The target was YdaS from Sphingomonas, a DNA-binding transcriptional regulator of the Cro superfamily. The site was a mostly helical surface, together with the start of the chain and a few loop residues.

Target sequence: MGIETQLDSPLARAVRLAGSQSAFARLVGRSQATVYTWLSQGKLLPAELVLAVEAATGVSRNDLRPDLYPRESAASTAGLEVAR

The starting design, a 93-residue minibinder: SPEARRRRYREEAAEFLEVMREKIRKGEFTENDTRNFIDVVREALEEAKRHPELREDFRELRREFREVWRGIRPSRRDRREFERLMREIDRFF

The two are predicted to dock like this:
């Protein structure tokens, strides 16, 4: 059990859902050292890993990287209404 | 490739060590950080066991891991765990 149990970030949720920092590290092909660094420094998940993490953990791409995948389905429903 | 694996191994460890040193310097190092440090050292050892090209790199990192450890004030339990890990490393190398 690591620092992810005391963090509220989407990345922390993904790490918890993977079972451990070690399991998450194997999932993404990185070291536990790197996973710890991301968590402790408040870093966002690298863009190239977002879809694989979503598929494996269920944490949405919109949560993991809102800068790359805006939450358009809720706000996009409003945007679709505008476009009509 | 072995070369890419060595580079990644060193880069990831260096970034981690920088974070650890900074937290220690700032007095922000917690019991959870201690446990994470031990886990990272263990994973680094296991990776070096799996990939012989990493063994020289791990030998260098071992010195840095010991240096960081000297700045940590661990619980009795965590101290015992780290000491066991260091003995395992000594037996391997």

Every structure and outcome here was predicted, and none rests on a binding measurement. In the starting model, binder helices 1 and 2 lay across the site. The binder's F16, M20 and V40 made nonpolar contacts around target A33 and Y36, with polar side chains alongside. Each trial was compared with the working design, meaning the best variant up to that point.

Trial 1 made E15Q, and the ranking stayed about level. On helix 1, E15 had rested against target T37 and formed a salt bridge with target K43. Glutamine, similar in size but neutral, lost the bridge and only grazed T37, while binder N32 picked up contacts with target G2 and I3. Either the bridge mattered little or those gains offset it. The mutation was not kept.

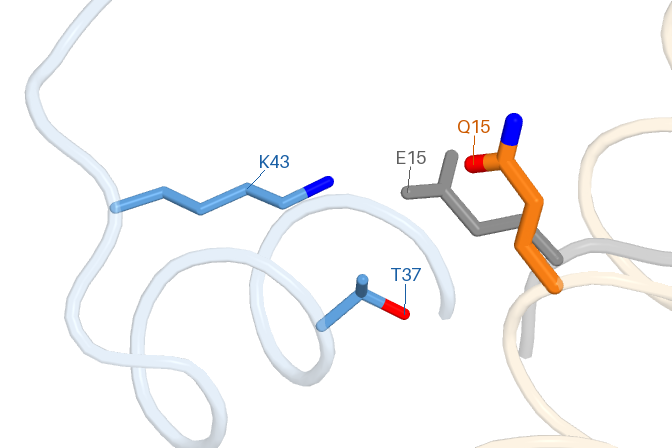
E15Q beside target T37 and K43, with the old side chain in gray, the new one in orange and target residues in blue. Here and below, any dashes link polar atoms that lie close in one sampled model; the description keeps to bonds found in a majority of the models.

Trial 2 combined E12K and F16V on helix 1 and ranked far lower. E12 had hydrogen-bonded to target S31 and T34, and F16 had covered target A33 and Y36. The variant could not be placed reliably. Lysine cannot accept hydrogen bonds as glutamate does, and valine fills much less space than a phenyl ring, so either mutation could have been responsible.

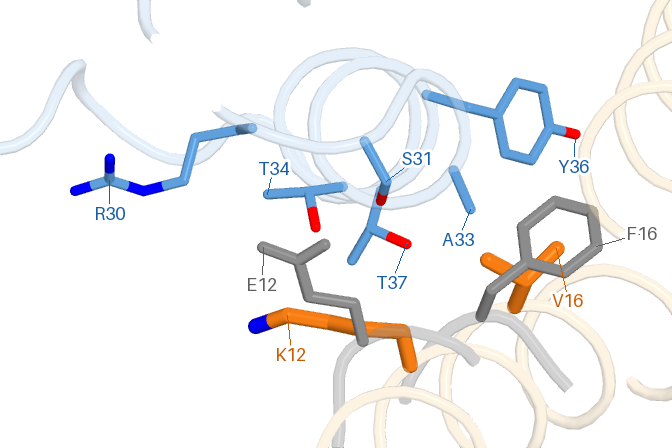
E12K and F16V, with target residues including S31, A33, T34 and Y36.

In trial 3, D33Q with V40Y sent the design far lower. On helix 2, D33 had hydrogen-bonded to target Y36, while V40 sat against target Q32 and A33. No dependable complex emerged. Tyrosine may have been too bulky for the valine's space, but its effect could not be separated from that of lengthening and neutralizing residue 33.

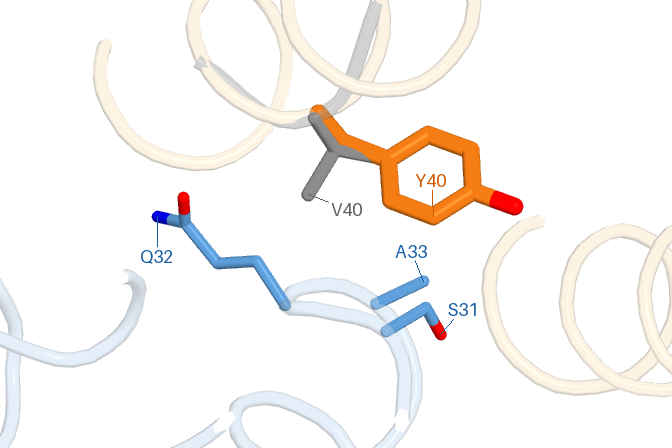
V40Y near target S31, Q32 and A33, with the variant laid onto the earlier design's pose.

D33Y alone, in trial 4, ranked lower. It replaced the small carboxylate that bonded to target Y36 with a large aromatic ring, and the binder's placement became uncertain. A short hydrogen-bond acceptor probably suited the target tyrosine better than another ring did.

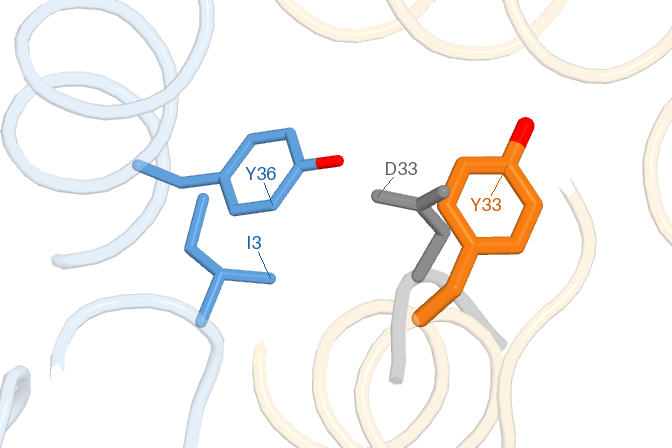
D33Y with target I3 and Y36.

Trial 5 paired E15Y with D39Y, and the result ranked far lower. E15 had contacted target T37 and K43, whereas D39, on helix 2, had only brushed target Q32. The prediction settled on no trustworthy arrangement. Since E15Q had shed the salt bridge without an evident cost, the bulk of one or both tyrosines seemed a likelier cause than that loss.

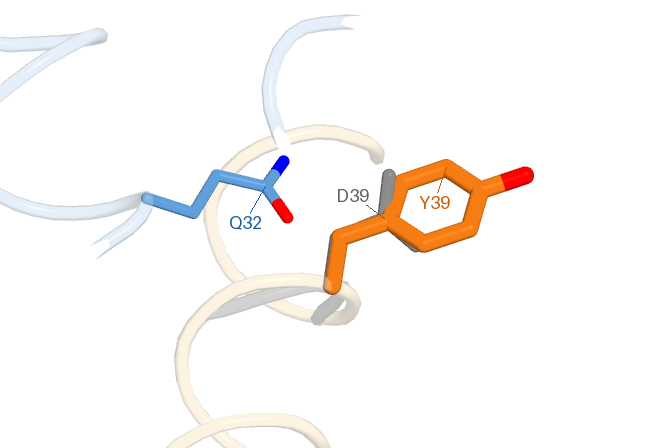
D39Y near target Q32, with the variant superimposed on the earlier design's pose.

With K23I and V40N, trial 6 came out far lower. K23, on helix 1, had hydrogen-bonded to target Y36, which an isoleucine side chain cannot do. Asparagine put a polar amide where valine had offered a nonpolar surface to target Q32 and A33. Both were plausible costs, but the modelled complex was too uncertain to show new contacts. The starting sequence remained the working design.

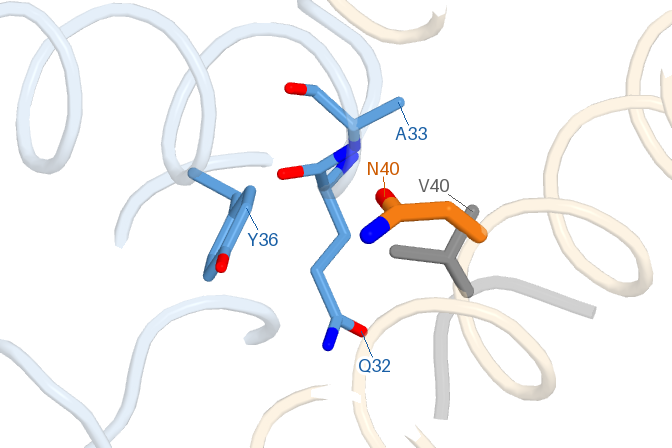
V40N with target Q32, A33 and Y36.

Trial 7 made N32A, which ranked higher. Near the start of helix 2, asparagine had hydrogen-bonded to target Q6. Alanine gave up that bond and nestled against target I3 instead. An exposed hydrogen bond competes with water, so a small nonpolar contact may have been worth more, and alanine's preference for helices could also have helped. N32A entered the working design.

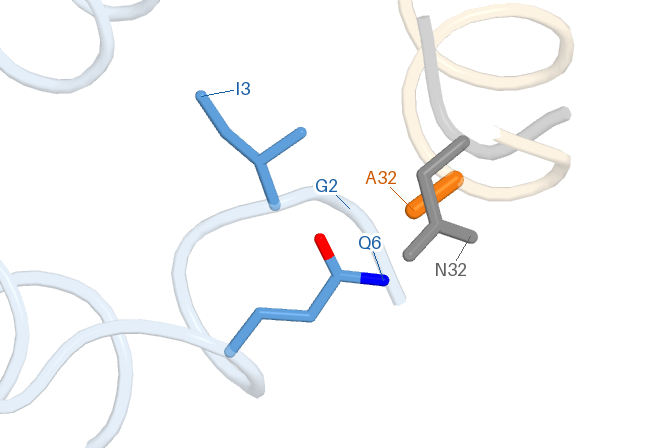
N32A with target G2, I3 and Q6.

N36F, in trial 8, ranked far lower. From helix 2, N36 had hydrogen-bonded to target Q21 and the backbone of target I3 while lying against target Y36. Phenylalanine can make neither bond and needs more room. The variant had no reliable docking position, consistent with a spot that required a compact polar group.

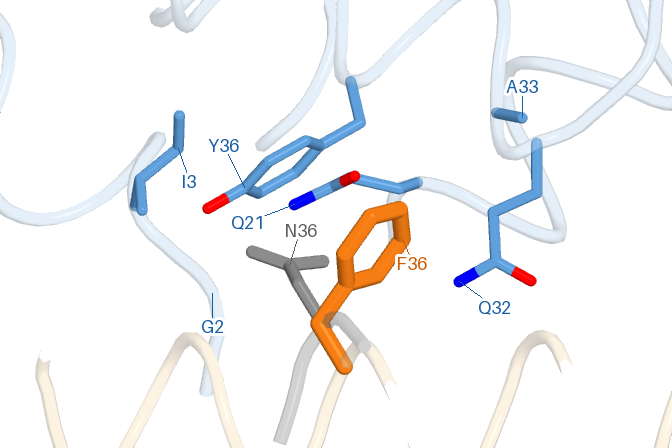
N36F among target residues including I3, Q21 and Y36.

Trial 9 introduced E22D and left the ranking essentially unchanged. This helix 1 position had no persistent contact with the target as either glutamate or aspartate, so shortening it while keeping the charge presumably altered little at the interface. The working design kept E22.

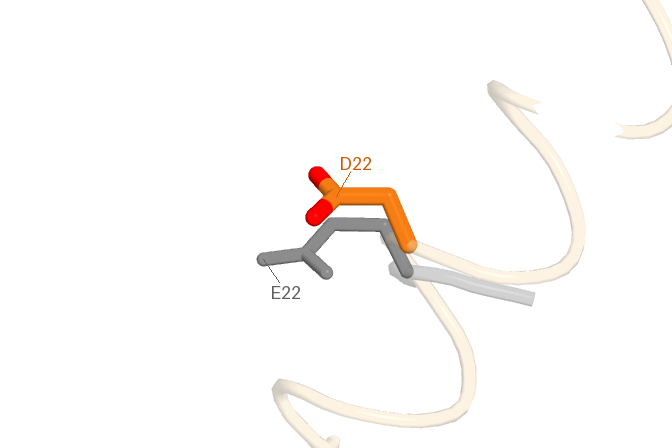
E22D on the binder, with no target residue close enough to be drawn.

For trial 10 the mutation was V40W, and it ranked lower. Valine had fitted against target Q32 and A33, but the much larger tryptophan only skimmed Q32. Elsewhere, binder E12 lost its hydrogen bond to target T34, and E15 lost its salt bridge. Binder E12 did gain packing against target S31, and binder E43 traded its S31 contact for a bond to target S22. Changes on both helices suggested that the ring had nudged the whole interface.

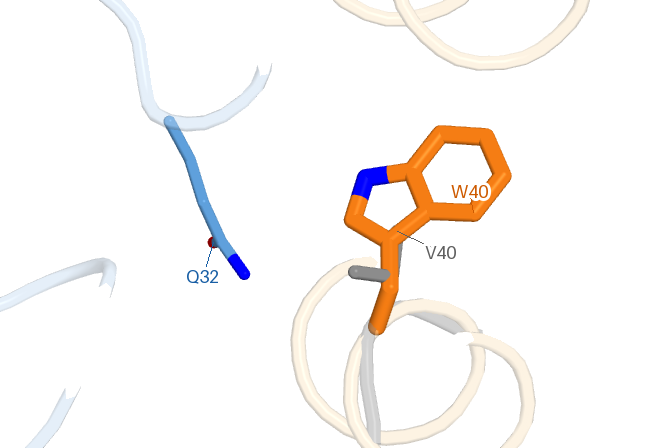
V40W near target Q32, with the old binder laid onto the new pose.

Trial 11, A32S, placed lower than the working design. Serine restored the hydrogen bond to target Q6 and lost alanine's contact with target I3. Both polar residues tried here had thus bonded to Q6 and ranked below alanine, strengthening the inference that nonpolar contact or helix stability mattered more at this position. Alanine stayed.

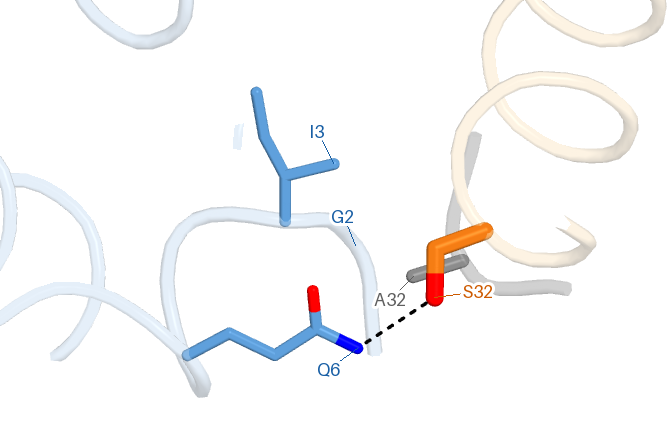
A32S with target G2, I3 and Q6.

K23R and D39S came together in trial 12, which ranked higher. Arginine kept the hydrogen bond to target Y36 and, with its longer reach, also leaned on target S40. Serine turned a marginal contact with target Q32 into a hydrogen bond. In addition, binder T30 bonded to target Q6 and binder D33 met target I3, although binder E43 lost contact with target S31. Neither mutation was tested alone, so the credit belonged to the pair, and both were carried forward.

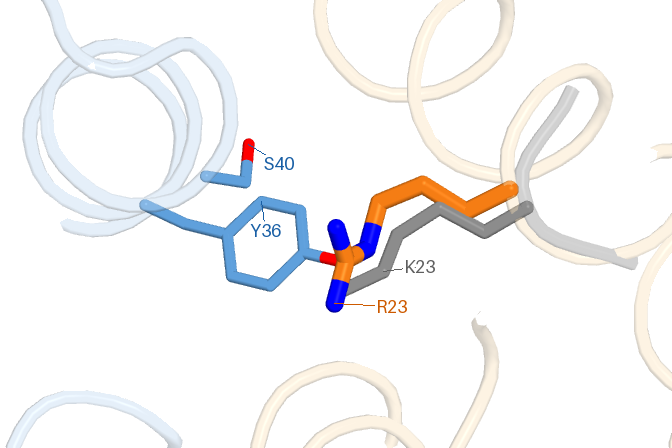
K23R with target Y36 and S40.

Trial 13 brought F16W and E43Q, and a far lower ranking. Locally little looked amiss: tryptophan still covered target A33 and Y36, and glutamine, on helix 2, kept the contact with target Q32 and added a bond to its backbone. Farther off, however, binder R23, T30 and A32 lost their respective contacts with target S40, Q6 and I3, and binder R8 came near the similarly positive target R30. The larger ring may have shifted the binder, though E43Q could not be ruled out. Neither was kept.

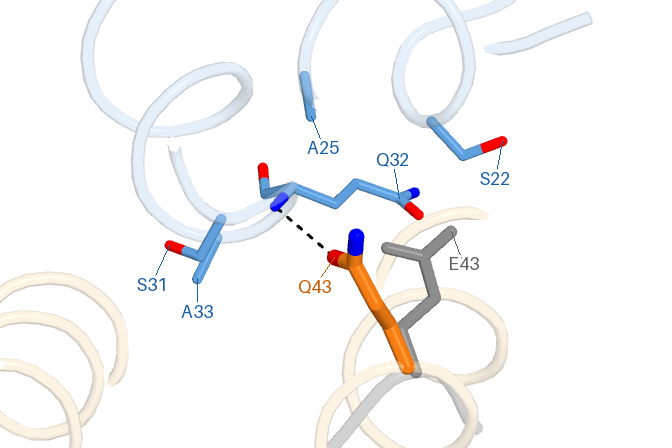
E43Q with target residues including S22, S31 and Q32.

In trial 14, E12R ranked far lower. Glutamate had hydrogen-bonded to target S31 and T34, and with arginine the binder found no convincing position. Both variants with a positive residue here had now fallen sharply, and this one isolated the position. The target's hydroxyl groups probably favored an acceptor, and nearby target R30 may have repelled a positive charge.

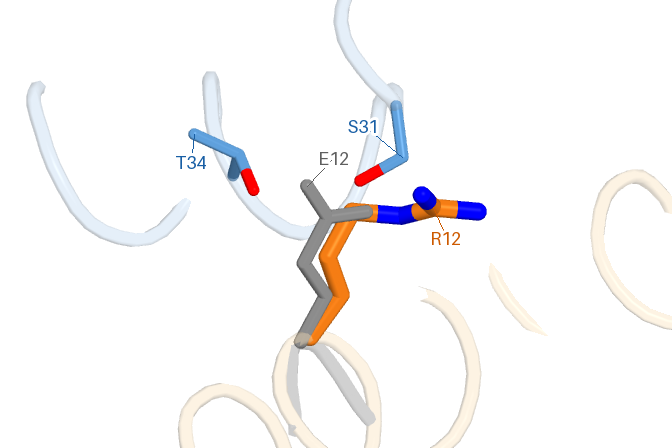
E12R near target S31 and T34, with the variant overlaid on the earlier design's pose.

Trial 15 made N36D and moved the design higher. Aspartate, nearly the same shape as asparagine, kept the contacts with target G2 and Y36 and the hydrogen bonds to target Q21 and the I3 backbone. Binder A32 gained contact with target G2, and binder R35 bonded to the backbone of target M1. A charged acceptor may have made the retained bonds more favorable, enough to outweigh sitting near the negative target E4. N36D joined the working design.

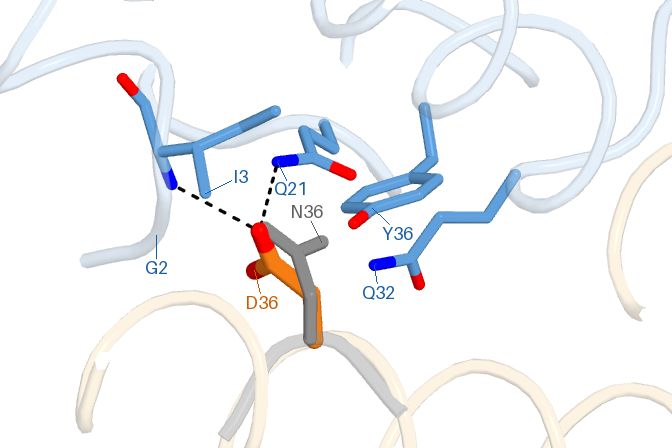
N36D with target G2, I3, Q21, Q32 and Y36.

R23Q plus V40M, in trial 16, ranked far lower. The binder adopted a different pose, in which residue 23 had left target Y36 and S40 and only glanced off target Q32. Methionine made no lasting contact where valine had met target Q32 and A33. Losing arginine's reach or crowding position 40 could each have prompted the move, and both mutations were dropped.

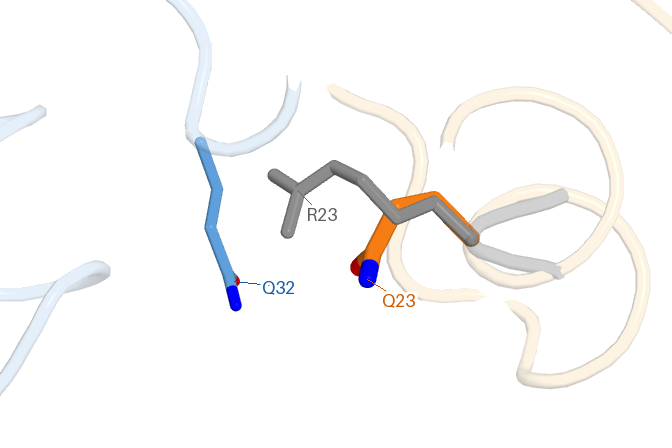
R23Q near target Q32, with the old binder superimposed on the new pose.

The best design overall carried K23R, N32A, N36D and D39S. It ranked far higher than the start, and its interface was predicted with confidence.

Its sequence: SPEARRRRYREEAAEFLEVMRERIRKGEFTEADTRDFISVVREALEEAKRHPELREDFRELRREFREVWRGIRPSRRDRREFERLMREIDRFF

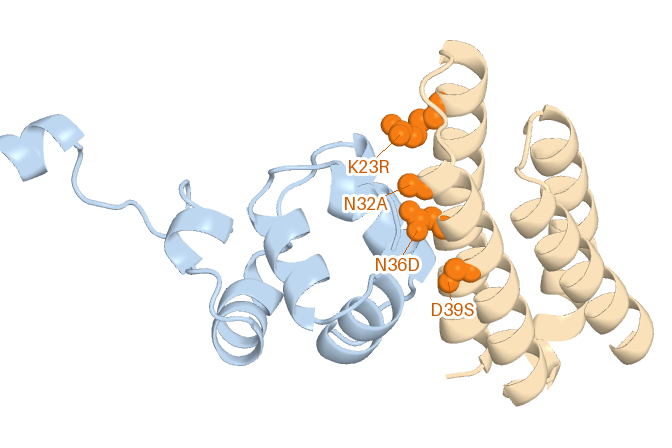
The whole final complex, with the target in pale blue, the binder in pale orange and side chains that differ from the start as orange spheres.

For this target, the predictions favored a binder that surrounded target Y36, with nonpolar F16 and M20 against it and R23 and D33 supplying hydrogen bonds. Along helix 1, they favored glutamate at position 12 facing target S31 and T34, while V19 lay against target Q41. Position 15 tolerated glutamine, and position 22 lay outside the interface. Along helix 2, compact side chains did best: alanine at 32 against target G2 and I3, aspartate at 36 for target Q21 and the I3 backbone, and valine at 40 against target Q32 and A33. Serine at 39 and arginine at 23 were favored as a pair.

The clearest things to avoid were a positive charge at binder position 12, a polar residue at 32, and an aromatic ring at 33, 36 or 40. Replacing F16 also looked risky, although it was only ever changed alongside another residue. Overall, the predictions favored closely fitting side chains with well-matched polar groups over added hydrophobic bulk.